Mutation trials on a minibinder against a DUF309 domain-containing protein

Target, a DUF309 domain-containing protein from Thermodesulfobacteriota: MMIPHEQSPPSHLLVAIRQFNNREWYECHETLEEMWRGSQGELRAFLQGTLRVAVALHHWRNGNLRGCLKLLDSGVDCLCRVPGVFLSVDVTSFIREIKRMKTALEDRGNERSPLVVHACIPIIRVI

Starting binder: SEVERLEEEIEDAEEMLREVKEELEEVEKAAKDEGDAELEEEIKDLKQEIKFLERFLEMLREMKADAEEEERKEEAEQQ

Folding the sequences together gives this model.
């Protein structure tokens, strides 16, 4: 059985993706930071954007909505500089989900719509 | 500009760090006076958040240096 994309993400990136998707955003940012320090080019932009999103979600879970929203914005800006599919990651869908969560956070305030916001928590998809 | 955005992010993170350090000092004082186990767990959480913010600030400052270098390259290319 073959993975749909032979160019699977590097093993550290797969760890970060799993951590992100399991909502282990503190651990995810540590893994992403380790990769980022040795990175260049599009990989560096991808890591910077993804790390900002992980930190944003960490702030959101800790009750810091303003810190979350700012980092979601800058995270999207970084990810928009990366190809729509990068290292077998669906970056296009990730950006769309981040924007959807940002909209949910701005429209309802966190306290009154927890189910809607939880349904909008972005995940990173490998394709 | 990316540099201006990073300056704002750094300022926000520095403010958060100051606030967490101030909260840690208050909780440490309260825990010393009362010996409360729940306050001791809060101290551990606050220290972990300080480490998180300090690492994040290091990264933001390096990102800012990268962005400043990119702006210098773009300015040279506009001649």
């Amino acid at each position: 059985m073959m993975i749909p994309h032979e160019q699977s993400p590097p093993s550290h990136l797969l760890v970060a993706i799993r951590q992100f998707n399991n909502r282990e955003w503190y651990e995810c940012h540590e893994t992403l930071e380790e990769m980022w320090r040795g990175s260049q080019g599009e990989l560096r932009a991808f890591l910077q954007g993804t790390l900002r999103v992980a930190v944003a979600l960490h702030h959101w879970r800790n009750g810091n909505l303003r810190g979350c929203l700012k980092l979601l914005d800058s995270g999207v800006d970084c990810l928009c500089r990366v190809p729509g599919v990068f290292l077998s990651v669906d970056v296009t869908s990730f950006i769309r989900e981040i924007k959807r969560m940002k909209t949910a956070l701005e429209d309802r305030g966190n306290e009154r719509s927890p189910l809607v916001v939880h349904a909008c928590i972005p995940i990173i998809r490998v394709i | 500009s990316e540099v201006e955005r990073l300056e704002e992010e750094i300022e926000d993170a520095e403010e958060m760090l100051r606030e967490v350090k101030e909260e840690l000092e208050e909780v440490e004082k309260a825990a010393k006076d009362e010996g409360d186990a729940e306050l001791e767990e809060e101290i551990k959480d606050l220290k972990q958040e300080i480490k998180f913010l300090e690492r994040f600030l290091e990264m933001l400052r390096e990102m800012k240096a990268d962005a400043e270098e990119e702006e210098r390259k773009e300015e040279a290319e506009q001649q």

Nothing here was measured; every structure and every effect on binding is a computed prediction.

Trial 1. The predicted change in binding for F52H was a decrease. In the binder's second helix, Phe52 had rested against target Tyr26, His29, Val55 and His58. Histidine kept Tyr26 and His58 and hydrogen-bonded to the latter, but lost the other two. In this background, the new bond apparently did not repay the lost packing. The starting design remained the current lead.

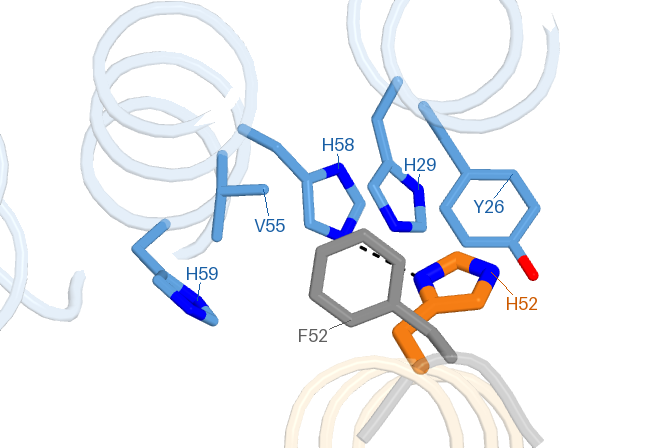
F52H beside target Tyr26, His29, Val55 and His58, with the old side chain gray, the new one orange and target residues blue. These views use one predicted model apiece and draw its polar contacts as dashes; only those that persist from model to model count as bonds in the text.

Trial 2. Swapping in E62L gave a stronger predicted binder. Binder Glu62, in helix 2, had touched target Trp36 and formed salt bridges with target Arg37 and Arg44. Leucine kept only the tryptophan contact, suggesting that a nonpolar neighbor for that ring was worth more than the charge pairs. This variant became the current lead.

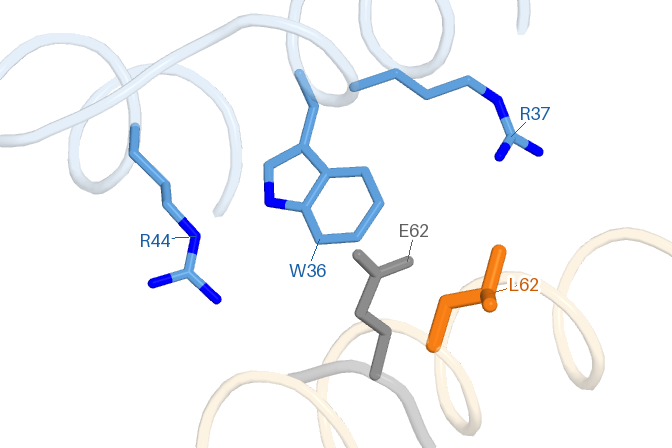
E62L with target Trp36, Arg37 and Arg44.

Trial 3. For R5K/E9D/F52E/R55H, the computed call was far worse. The original residues had supplied salt bridges to target Asp77, Arg52 and Glu33, plus the aromatic packing around target Tyr26. The variant could not be placed reliably on the target, so no single mutation could be blamed.

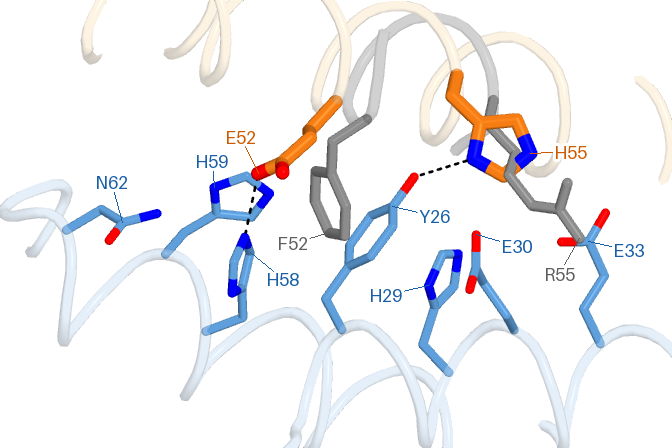
F52E/R55H with target Tyr26, His29, Glu33 and His58.

Trial 4. In the E9D/D12H/M16Y/F56Y variant, predicted recognition of the target was much poorer. The two binder acids had paired with target Arg52 and Lys70, while binder Met16 lay against target His59 and Gly67, and binder Phe56 against target Val55 and Leu71. No dependable bound arrangement emerged, leaving the new contacts unknown.

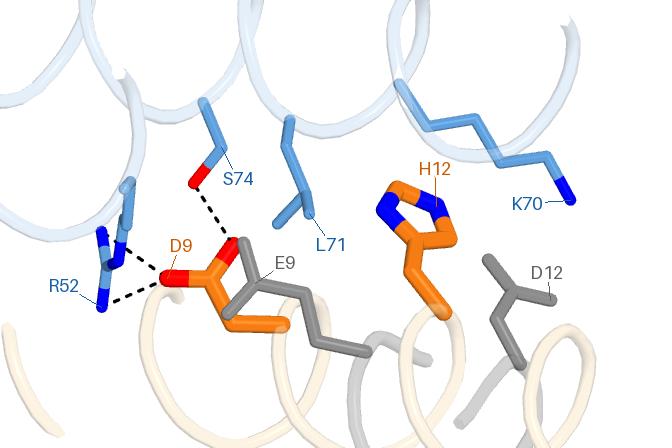
E9D/D12H with target Arg52, Lys70, Leu71 and Ser74.

Trial 5. With E9D alone on the binder, modelled affinity fell sharply relative to the current lead. Binder Glu9, in helix 1, had formed a salt bridge with target Arg52, leaned on target Leu71 and hydrogen-bonded to target Ser74. Aspartate kept only the hydrogen bond. It has the same charge but is one methylene shorter, so reach probably mattered.

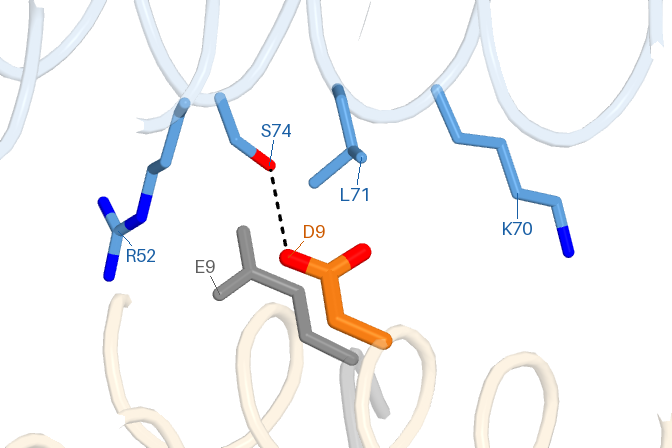
E9D with target Arg52, Leu71 and Ser74.

Trial 6. The predicted change in binding for F52H, now alongside binder Leu62, was a large decrease. Histidine again hydrogen-bonded to target His58, but its packing shrank to target Tyr26, and binder Glu9 slipped off target Leu71. New contacts from binder Glu49 and Leu53 to target His59 evidently did not compensate.

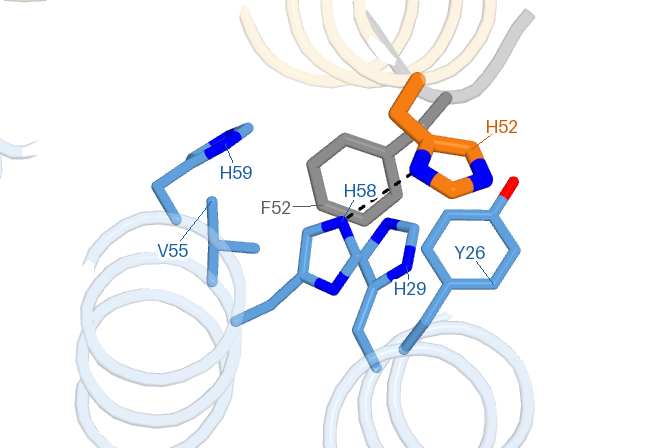
F52H with target Tyr26, His58 and His59.

Trial 7. Swapping in E2G left a weaker predicted binder. Near the start of helix 1, binder Glu2 had paired with target Arg52 and Arg81, whereas glycine made no lasting contact. Losing that charge, perhaps together with glycine's tendency to loosen helices, seemed to outweigh salt bridges gained elsewhere.

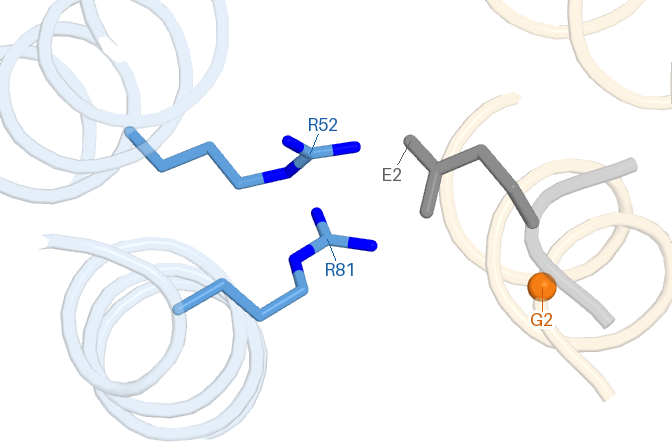
E2G with target Arg52 and Arg81.

Trial 8. For F52Q, the computed call was worse. Glutamine touched target Tyr26 and hydrogen-bonded to target His58, but gave up the rest of the phenyl ring's packing. Binder Glu49 also lost its hydrogen bonds to target His58 and Asn62. A polar contact again looked like a poor exchange for the ring.

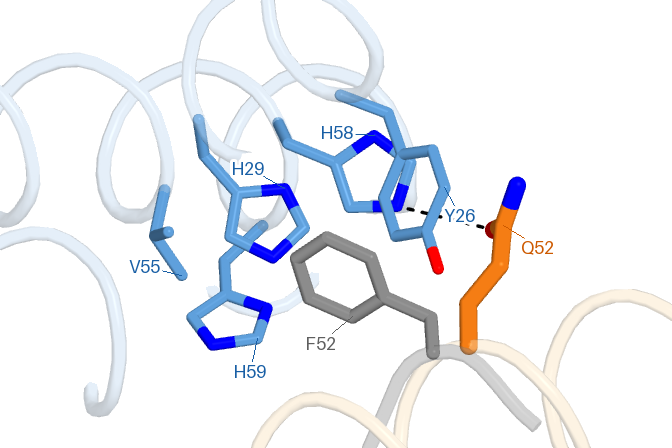
F52Q with target Tyr26, His29, Val55 and His58.

Trial 9. In the M59V variant, predicted recognition of the target was better. Binder Met59, in helix 2, had lain against target Glu33 and Leu51; valine kept Glu33 and met target Trp36 instead of Leu51. The compact side chain may have fitted better beside the tryptophan, although binder Asp12 also regained a salt bridge to target Arg66, and a backbone hydrogen bond joined binder Gln48 and target Tyr26. The current lead now carried M59V/E62L.

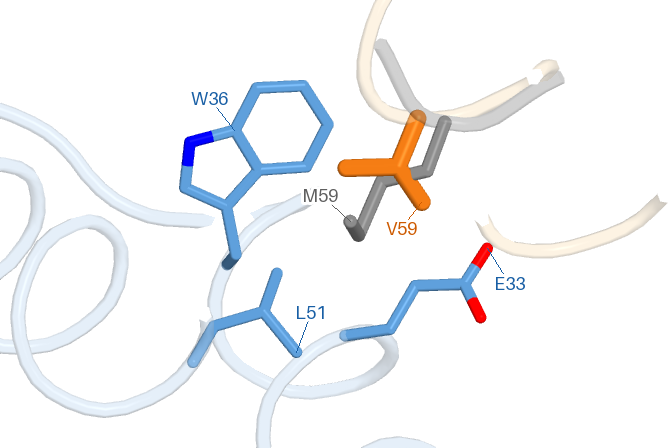
M59V with target Glu33, Trp36 and Leu51.

Trial 10. With R5H/D12T/E49T/F52H on the binder, expected affinity dropped far below that of the current lead. The replaced residues had made salt bridges to target Asp77, Arg66 and Lys70, hydrogen bonds to target His58 and Asn62, and the ring contacts around target Tyr26. The modelled complex was too uncertain to show which changes mattered.

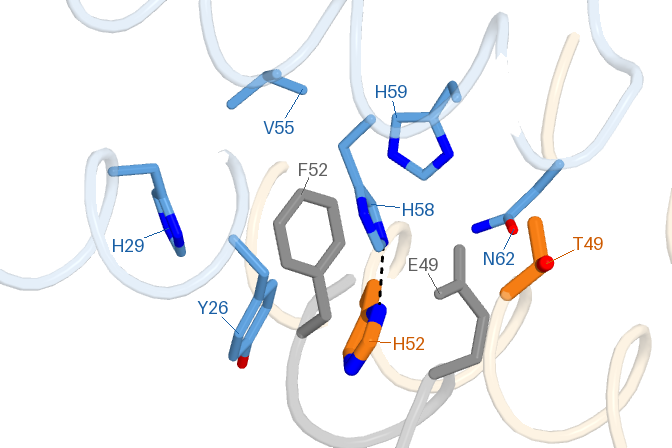
E49T/F52H with target Tyr26, His58 and Asn62.

Trial 11. The predicted change in binding for E2G/L6Q/E9D/D12Q was a steep decrease. Binder Gly2 lost the salt bridge to target Arg52, and binder Gln12 lost those to target Arg66 and Lys70. Binder Asp9 still reached target Arg52, as did a hydrogen bond from binder Gln6, but no longer touched target Leu71. Removing negative charge opposite this basic surface plausibly added to the cost of E9D.

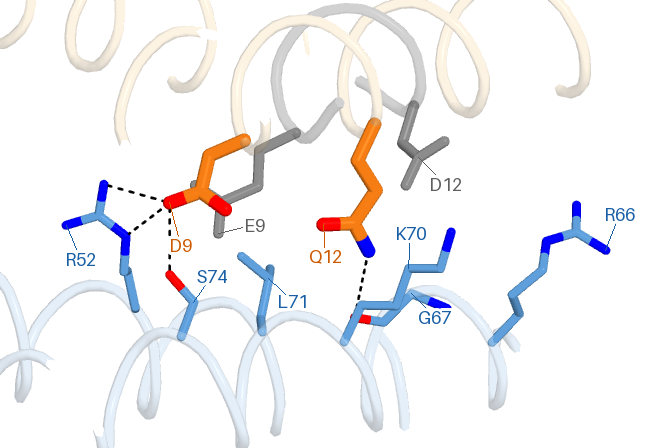
E9D/D12Q with target Arg52, Arg66, Lys70 and Leu71.

Trial 12. Swapping in F52I left a much weaker predicted binder. Isoleucine touched the same target residues as phenylalanine, so the local contacts did not explain the result. Farther away, binder Glu2 and Arg5 lost their salt bridges to target Arg52 and Asp77. A branched side chain in place of a flat ring may have changed how the binder sat.

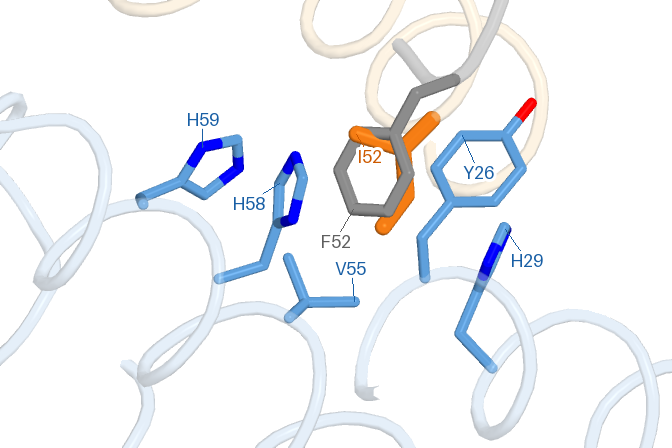
F52I with target Tyr26, His29, Val55 and His58.

Trial 13. For F52H on the M59V/E62L background, the computed call was far worse. Histidine once more traded target His29 and Val55 for a hydrogen bond to target His58, and binder Gln48 let go of target Tyr26. No other binder residue took up the vacated contacts, which probably made the exchange costly.

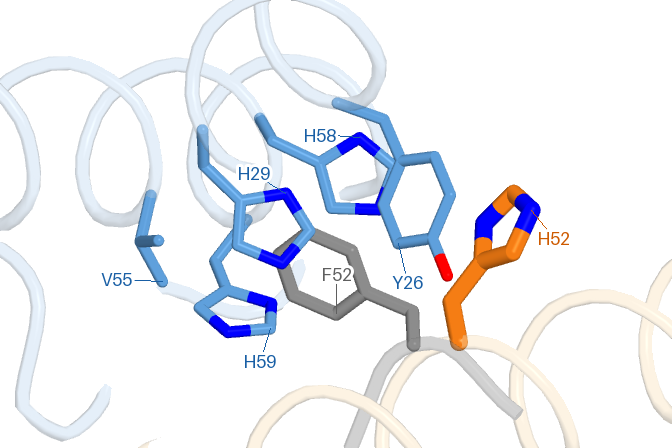
F52H with target Tyr26, His29, Val55 and His58.

Trial 14. In the E9D variant of the current lead, predicted recognition was much poorer. As in trial 5, aspartate held target Ser74 but lost target Arg52 and Leu71. Binder Val59 also parted from target Trp36. The repeat supported the idea that this position needed glutamate's length.

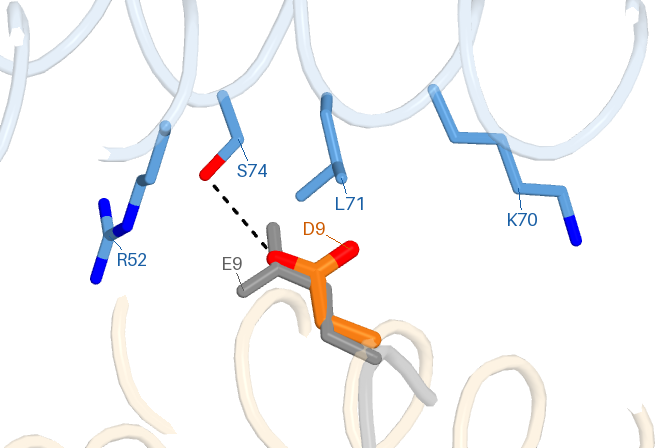
E9D with target Arg52, Leu71 and Ser74.

Trial 15. With V3S/D12T/F52H/L60F on the binder, modelled affinity rose relative to the current lead. Binder Leu60 had made no lasting contact, but Phe60 reached target Leu51, Arg52 and Leu71. Binder His52 touched only target Tyr26 and His58, while binder Phe56 now covered target Tyr26, His29, Val55, His58 and His59. Binder Thr12 lay against target Arg66 and Lys70 without the former salt bridges, and binder Glu19 paired with that arginine. Binder position 3 stayed out of contact. The two phenylalanines may have supplied the packing that histidine lacked, but no mutation could be credited individually. All four were carried forward.

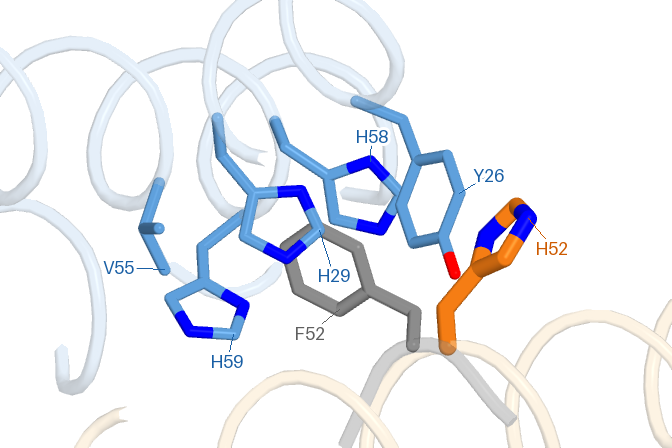
F52H with target Tyr26, His29, Val55, His58 and His59.

Trial 16. The predicted change in binding for R55K was essentially none. Binder Arg55 had rested on target Tyr26 and paired with target Glu33; lysine kept only the tyrosine contact. That salt bridge seemed to add little here, and the current lead retained arginine.

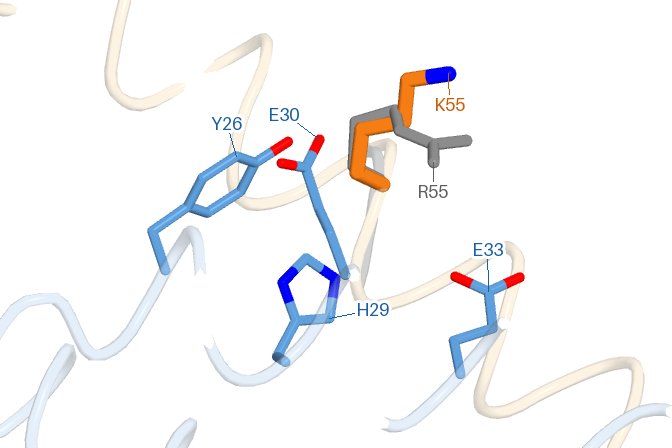
R55K with target Tyr26 and Glu33.

Trial 17. Swapping in M16G left a binder predicted to be about equally good. Binder Met16, in helix 1, had touched target His59 and Asn64. Glycine merely grazed target Arg66, while binder Glu49 gained packing against target Asn62. The methionine's contacts appeared dispensable, but the mutation was not kept.

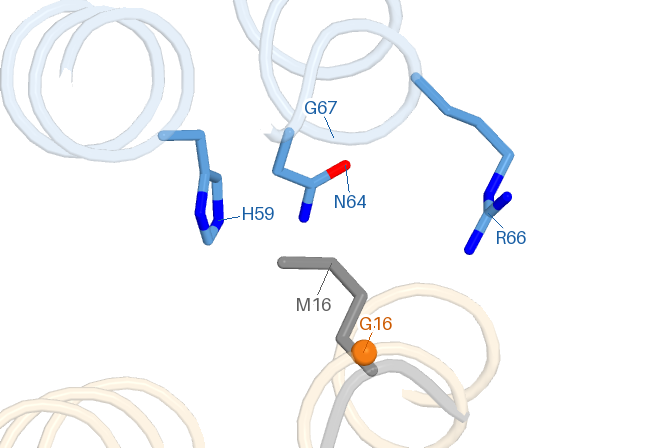
M16G with target His59, Asn64 and Arg66.

Trial 18. For E8K/E9D/H52Y/D66N, the computed call was far worse. Binder position 8 lost a faint contact with target Lys70, and binder Asp9 also left that lysine while keeping its other partners. Binder Tyr52 matched histidine's contacts, and binder Asn66 reduced a salt bridge with target Arg44 to a hydrogen bond. Binder Phe60 also lost target Leu51. Earlier trials made E9D a suspect, but its share could not be separated.

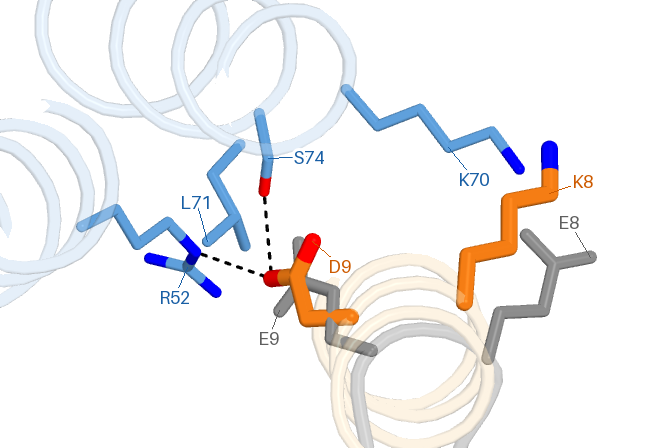
E8K/E9D with target Arg52, Lys70, Leu71 and Ser74.

The best design came from trial 15. It carried V3S/D12T/F52H/M59V/L60F/E62L and was predicted to bind far better than the start, with a confidently modelled interface.

Final binder: SESERLEEEIETAEEMLREVKEELEEVEKAAKDEGDAELEEEIKDLKQEIKHLERFLEVFRLMKADAEEEERKEEAEQQ

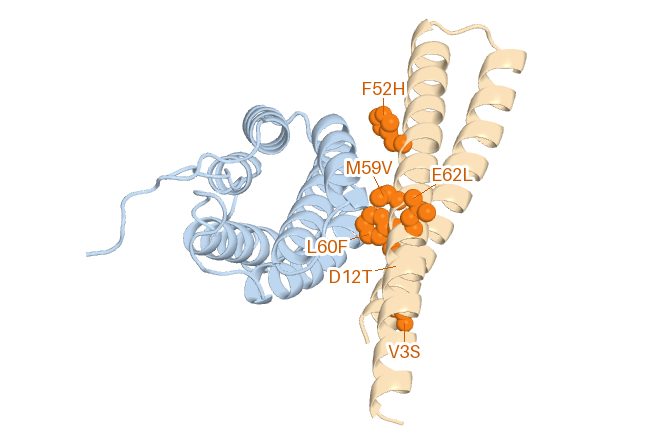
The final complex, with the target pale blue, the binder pale orange and side chains that differ from the start as orange spheres.

Along binder helix 1, the predictions favored acids facing the target's basic residues. The clearest case was Glu9, long enough to span target Arg52, Leu71 and Ser74, with support from binder Glu2. Binder Arg5 paired with target Asp77, and binder Glu15 and Glu19 with target Arg66, though none of these was tested alone.

Along binder helix 2, they favored nonpolar packing: valine at 59 against target Glu33, leucine at 62 against target Trp36, and a phenyl ring over target Tyr26, His29, Val55 and His58. That ring came first from binder Phe52 and later from binder Phe56, with binder Phe60 covering target Leu51 and Leu71. Binder positions 16 and 55 tolerated glycine and lysine, respectively. The changes to avoid, by these predictions, were shortening binder Glu9, removing the side chain of binder Glu2, and replacing binder Phe52 without another ring taking over its contacts.